# Designing a minibinder for a Vibrio deacylase

The surface this binder covers is a patch of helices and loops on Cys-tRNA(Pro)/Cys-tRNA(Cys) deacylase from Vibrio, where aromatic, aliphatic and charged side chains lie close together. The binder is a helical protein of 63 residues. Every structure and outcome here comes from computation, and no affinity has been measured.

Target sequence: MSMSVLFDVETFLVKSGIPFEAISFKVERGDGLLRINDGSIDPHTVYKTLALTGSSTGPLIAVVPLDTRLSYKKLAKVSGNRTVGLIPEDRLEETTGYIHGTNNPLGIWFTKQYPIFIDQQSIEPKRIYVSSGHLGRGVKIDIIHLTDLVDAKLYDLVE

Starting binder: EEEVELTEDEKEALRFVALHMGMSDEELEEMIREYREFKRENPGARIPEFFAIYLKKFKERRQ

The starting design has no reliably predicted position on the target. Each candidate is made from the best design so far and compared with it, and all changes are in the binder.

## 1. E12→L and A13→D

Is the variant with E12→L and A13→D predicted to be a stronger binder than the starting design?

Result: No, weaker. In helix 1, an acid becomes hydrophobic while its small neighbour becomes acidic. Neither design docks convincingly, so contacts cannot explain the decline, and neither change can be singled out. Both are dropped.

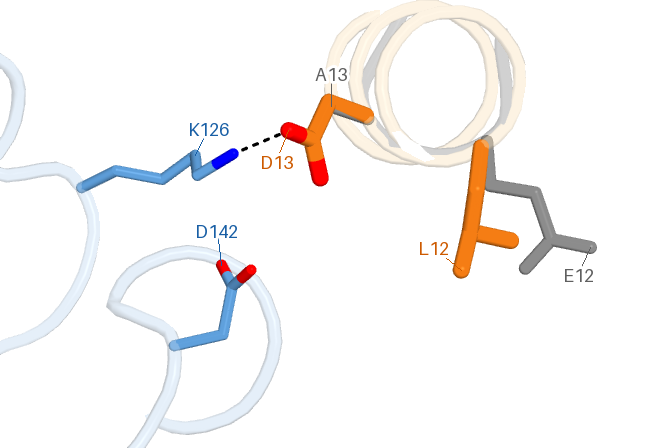
A13→D and E12→L near target K126 and D142, with the old binder laid onto the new pose, old side chains in gray, new ones in orange and target residues in blue. Only one of the repeated predictions is pictured each time, with dashes for its possible hydrogen bonds; some don't hold up in repeat predictions, and the text doesn't count them.

## 2. F51→V

Does predicted binding survive F51→V intact?

Result: No, it weakens. Valine replaces a large aromatic ring in helix 3 with a short branched group. The lost hydrophobic bulk could matter to the fold or the interface, but the placement is too uncertain to tell. F51 stays.

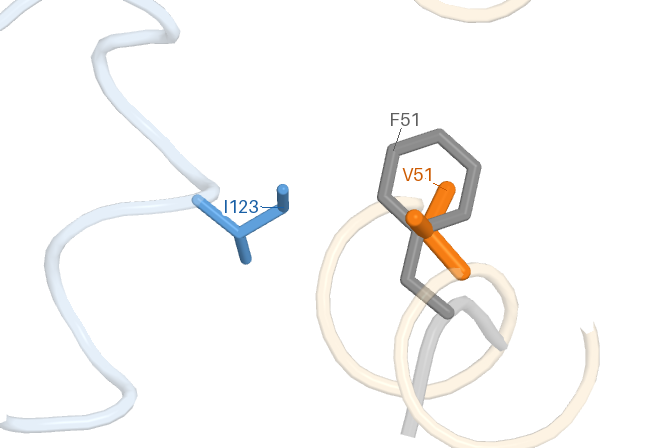
F51→V near target I123, with the old binder laid onto the new pose.

## 3. A13→E

Would the A13→E variant be expected to outcompete the best design so far for the target?

Result: No, plausibly it would lose. An acid again replaces this helix 1 alanine, now without a second change. The position may suit a small, uncharged side chain, though no dependable contacts support that reading. A13 stays.

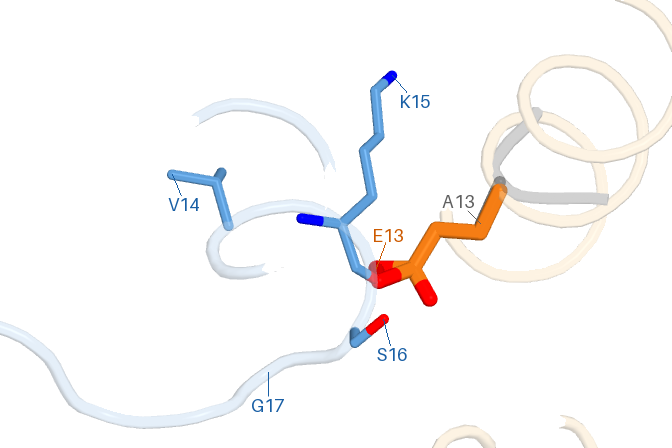
A13→E near target V14, K15, S16 and G17, with the old binder laid onto the new pose.

## 4. A13→G and A52→H

What are A13→G and A52→H together predicted to do to binding?

Result: They impair it. Glycine tends to loosen a helix, here helix 1, while histidine adds a polar ring to helix 3. Either could be responsible, and the unsettled pose offers no clue. Both alanines remain.

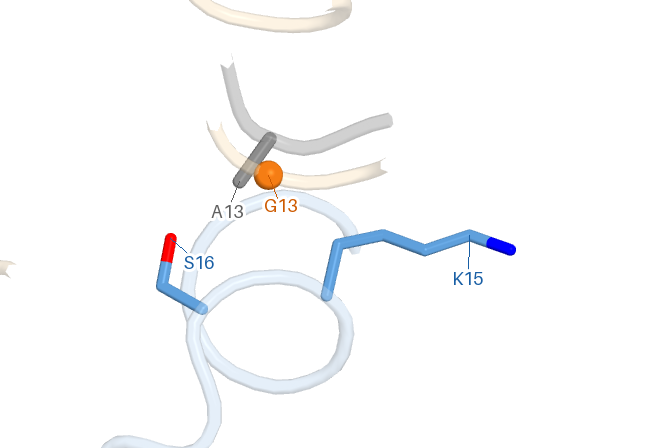
A13→G with target K15 and S16.

## 5. H20→Y, M21→L and A52→R

Do H20→Y, M21→L and A52→R raise predicted binding?

Result: They don't; they lower it. Helix 1 receives a larger ring and a branched chain, and helix 3 a long, positive side chain. With no trustworthy complex, the loss cannot be traced to any one of them. All are discarded.

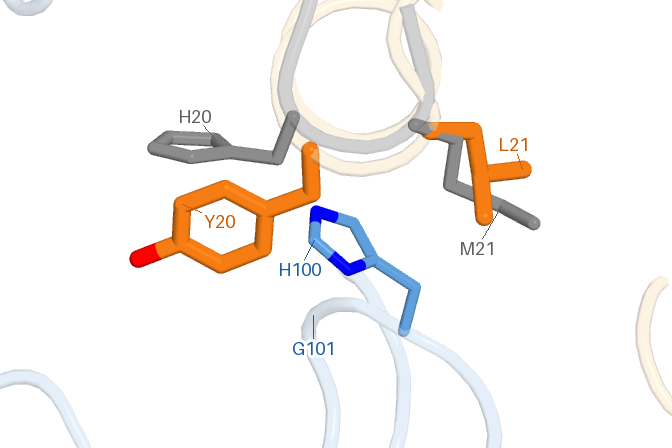
H20→Y and M21→L near target H100 and G101, with the old binder laid onto the new pose.

## 6. I47→S and A52→R

If we introduce I47→S and A52→R, should we expect the binder to improve?

Result: No, expect a decline. Both changes make helix 3 more polar. A52→R appears in a second losing candidate, but again in company and without a reliable pose, so its own effect is unknown. Neither change is kept.

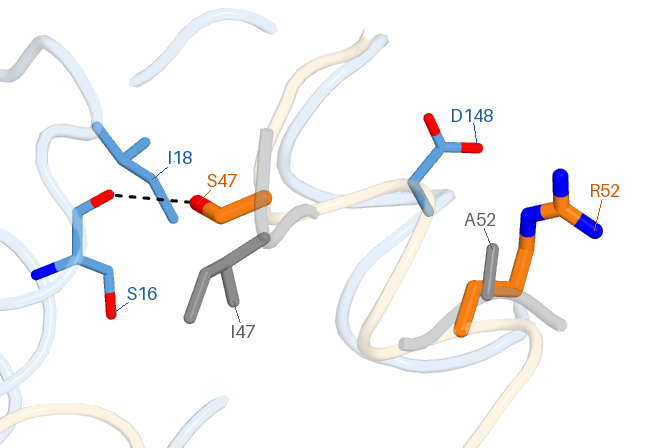
A52→R and I47→S with target S16, I18 and D148.

## 7. E12→M

Is the E12→M variant predicted to bind more strongly than the best design so far?

Result: No, more weakly. Like leucine in candidate 1, methionine removes a negative charge from helix 1. This hints that an acid is useful here, although the docking is too doubtful to identify a partner. E12 stays.

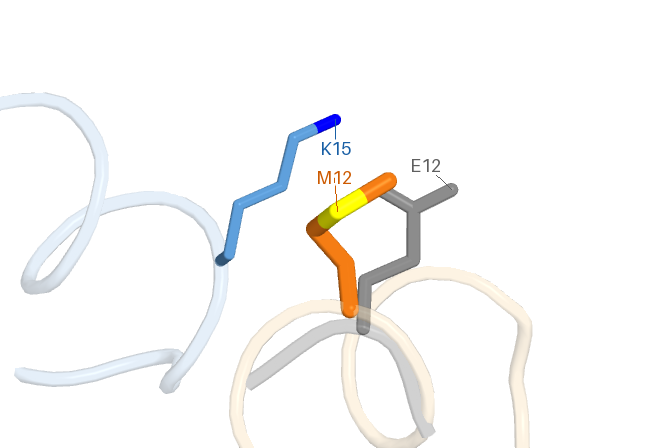
E12→M with target K15.

## 8. E41→K, R46→P and K59→R

Does modelled binding come through E41→K, R46→P and K59→R intact?

Result: No, it weakens. These changes reverse a charge in helix 2, stiffen the following loop and exchange one basic residue for another in helix 3. There are no credible contacts to separate their effects, and the set is dropped.

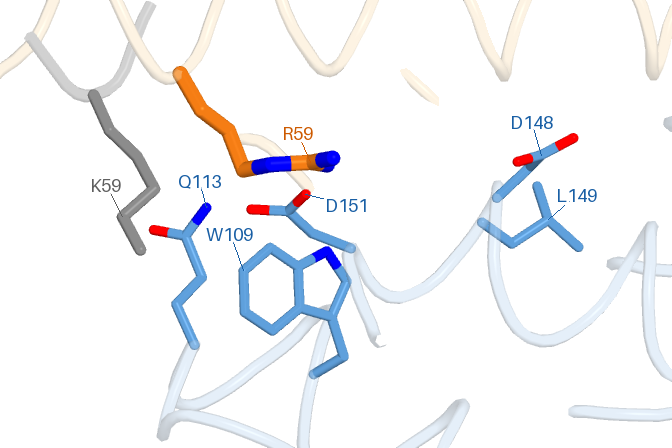
K59→R with target W109, Q113, D148, L149 and D151.

## 9. L55→D

Would the L55→D variant be expected to outcompete the best design so far?

Result: No, it would plausibly lose. Aspartate puts a short, negative side chain into helix 3 and favors helices less than leucine does. Either property could hurt, and the binder's position remains unresolved. The change is not kept.

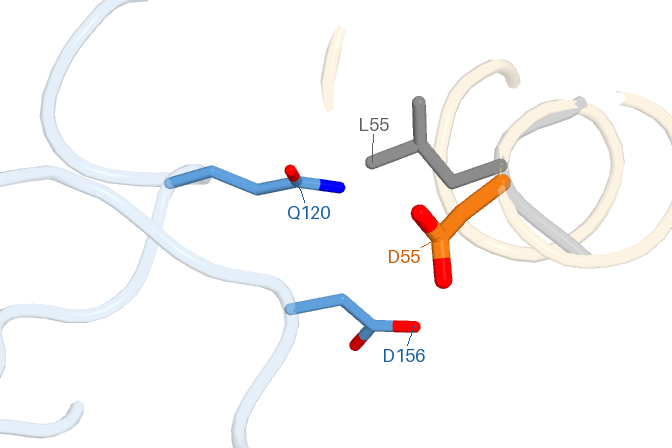
L55→D near target Q120 and D156, with the old binder laid onto the new pose.

## 10. H20→D and M21→V

What effect do H20→D and M21→V have on predicted binding?

Result: They impair it. Both new helix 1 residues are shorter and less suited to a helix than those they replace. That is a possible cause, but there is no firm interface against which to check it. Both are discarded.

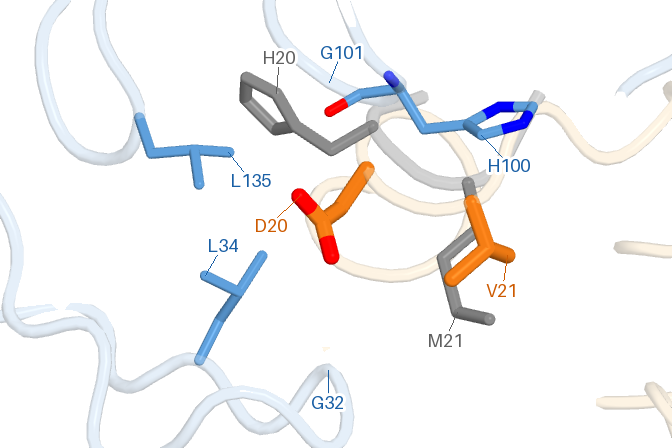
H20→D and M21→V near target G32, L34, H100, G101 and L135, with the old binder laid onto the new pose.

## 11. H20→N

Does H20→N raise predicted binding?

Result: It doesn't; binding is about flat. Asparagine keeps hydrogen-bonding ability at this helix 1 position while giving up the ring. Both poses are uncertain, so the tie says little about contacts. The starting design remains the best design so far.

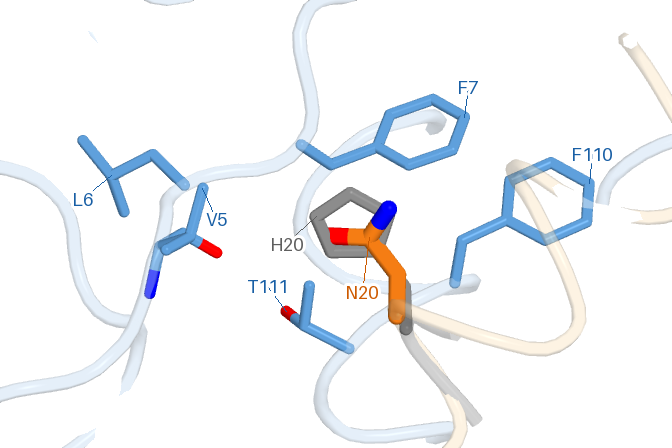
H20→N with target V5, L6, F7, F110 and T111.

## 12. L55→K

If we introduce L55→K, should we expect a better binder?

Result: Yes, improvement is expected. The binder now has a credible pose, in which K55 on helix 3 lies against D151 in a target loop and forms a salt bridge with it. Charge pairing would account for all the residues tried here: lysine complements D151, leucine cannot pair with it, and aspartate would be repelled. L55→K is carried forward.

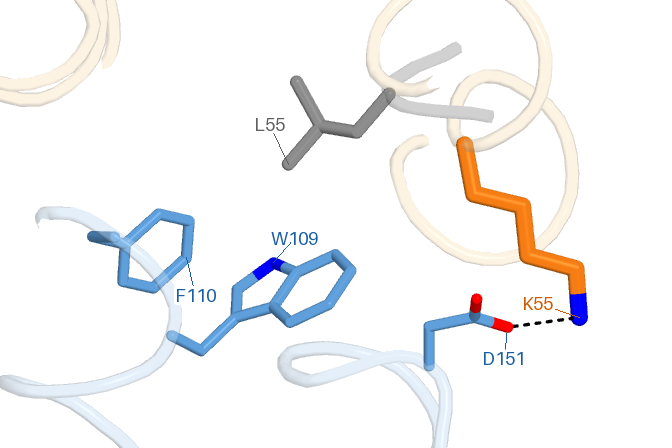
L55→K with target W109, F110 and D151.

## 13. P48→Y

Is the P48→Y variant a stronger predicted binder than the best design so far?

Result: Yes, stronger. Early in helix 3, proline touches target I18, H145 and L149. Tyrosine gives up L149, keeps the other contacts, extends to target S16 and G17, and hydrogen-bonds to H145. A broad ring with a polar tip seems well matched to this partly polar surface.

Elsewhere, binder R46 gains a hydrogen bond to the backbone of target G17, binder F51 meets target F12, and binder K59 meets target W109. Binder D9 loses its salt bridge with target K15, and binder A13 leaves target F12, so the gain may reflect a wider adjustment. P48→Y is carried forward.

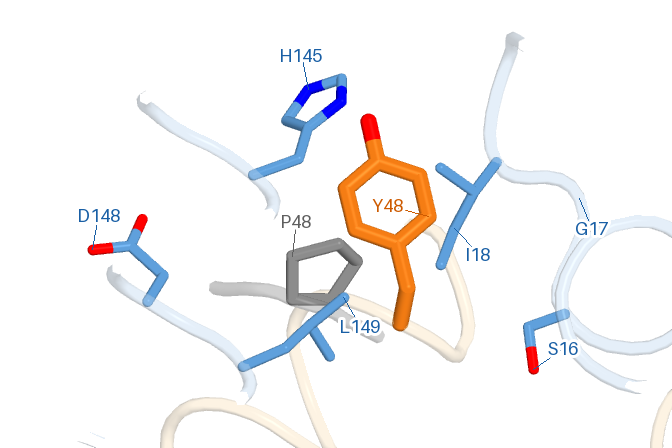
P48→Y with target S16, G17, I18, H145, D148 and L149.

## 14. E12→D and F16→M

Does predicted binding survive E12→D and F16→M intact?

Result: Yes, and it improves. On helix 1, the shorter D12 keeps the salt bridge that E12 makes with target K15. M16 retains the phenylalanine's contacts with target F7, T11 and F12, but trades K15 for target D8. Binder D9 also regains its salt bridge with K15.

Flexible methionine may fit beside the target's rings while leaving the lysine more accessible to the acids. Neither change is tested alone, so they share the credit and both are kept.

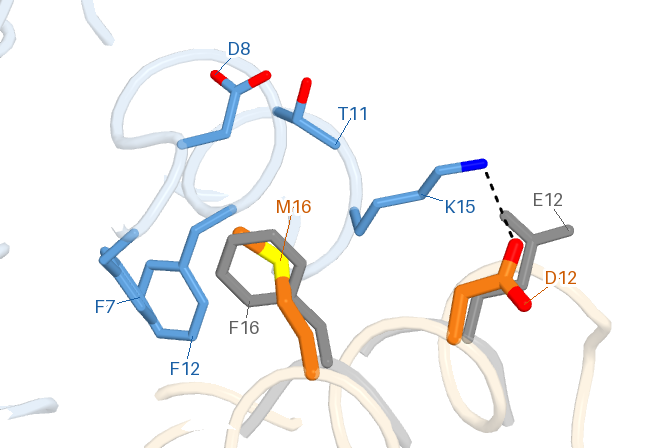
F16→M and E12→D with target F7, D8, T11, F12 and K15.

## 15. R46→P

Would the R46→P variant be expected to outcompete the best design so far?

Result: Plausibly not; they look evenly matched. In the loop before helix 3, arginine by now only grazes target G17, and proline brushes target S16 and G17. Binder Y48 gains a backbone-to-backbone hydrogen bond with S16 and recovers the one to target H145, which is missing from the preceding model. These bonds bring no clear benefit, and R46 stays for now.

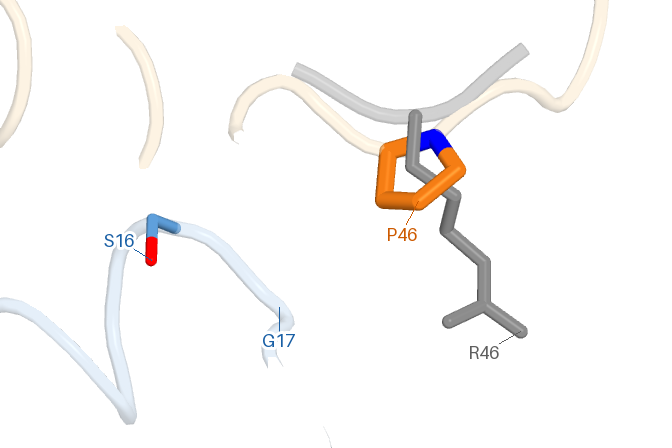
R46→P with target S16 and G17.

## 16. M21→F

What is M21→F predicted to do to binding?

Result: It impairs binding. Both side chains at this helix 1 position rest against target F110 and Q113, so the ring finds no new partner. Binder H20 loses its hydrogen bond to the backbone of target V5, and binder K59 parts from target W109. The rigid ring may fit less readily than methionine and shift the binder, though the contacts do not establish a cause. M21 stays.

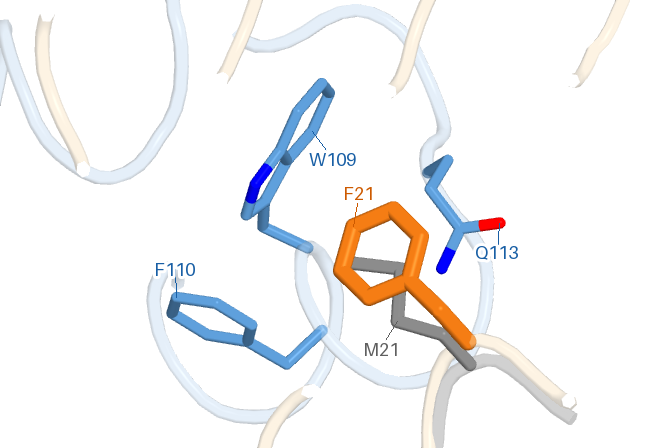
M21→F with target W109, F110 and Q113.

## 17. H20→G, R46→P and A52→I

Do H20→G, R46→P and A52→I raise predicted binding?

Result: They do. In helix 1, histidine touches target V5, F7 and T111 and hydrogen-bonds to the V5 backbone, whereas glycine only skims target F110 and T111. In helix 3, alanine touches target D148, and isoleucine also reaches the hydrophobic target L149. P46 again brushes target S16 and G17, the Y48 hydrogen bonds of candidate 15 reappear, and binder K59 leaves target W109.

Because R46→P alone makes little difference, the gain probably involves added hydrophobic contact at 52, less crowding at 20, or the combination. The V5 bond and the K59 contact with W109 appear dispensable. All three changes are kept.

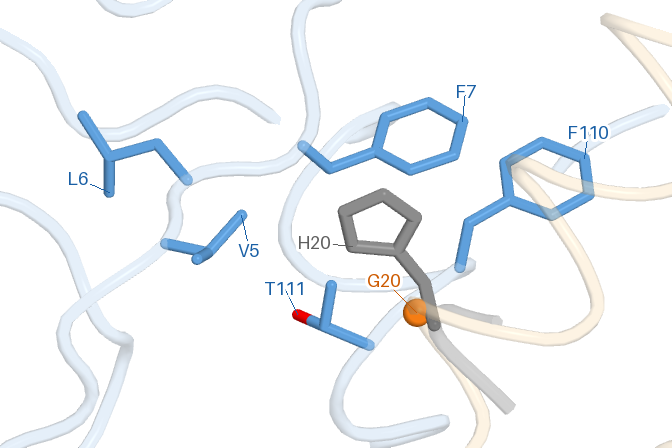
H20→G with target V5, L6, F7, F110 and T111.

## What this target wants from a binder

Candidate 17 is the best design overall, carrying E12→D, F16→M, H20→G, R46→P, P48→Y, A52→I and L55→K. It has a confidently modelled interface and is predicted to bind far better than the starting design.

Final binder: EEEVELTEDEKDALRMVALGMGMSDEELEEMIREYREFKRENPGAPIYEFFIIYKKKFKERRQ

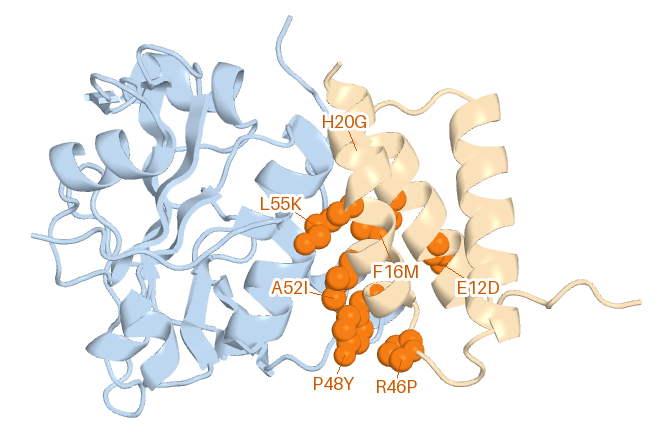
The final complex, with the target in pale blue, the binder in pale orange and side chains that differ from the start as orange spheres.

The predictions favor a hydrophobic center flanked by complementary charges. Binder M16, V17 and F51 gather on target F12, while binder V17 and M21 cover target F110, to which M21 also makes a backbone hydrogen bond. Methionine suits binder positions 16 and 21, an aromatic ring suits 51, and isoleucine at 52 reaches target L149.

On one flank, the models favor acids at binder positions 9 and 12, paired with target K15, and a small alanine at 13. On the other, they favor lysines at binder 55 and 59, paired with target D151, while binder R62 hydrogen-bonds to the backbone of target Q113. Tyrosine at binder 48 spans the target's S16 to I18 stretch and H145. The changes at 55 and 48 have the clearest support, since each improves the prediction on its own. Binder position 20 can do without a side chain, and 46 tolerates proline.

The predictions discourage phenylalanine at binder position 21. Less certainly, because those candidates lack reliable poses, they also discourage acids at 13 or 55, a hydrophobic replacement for the acid at 12, and shrinking F51 to valine.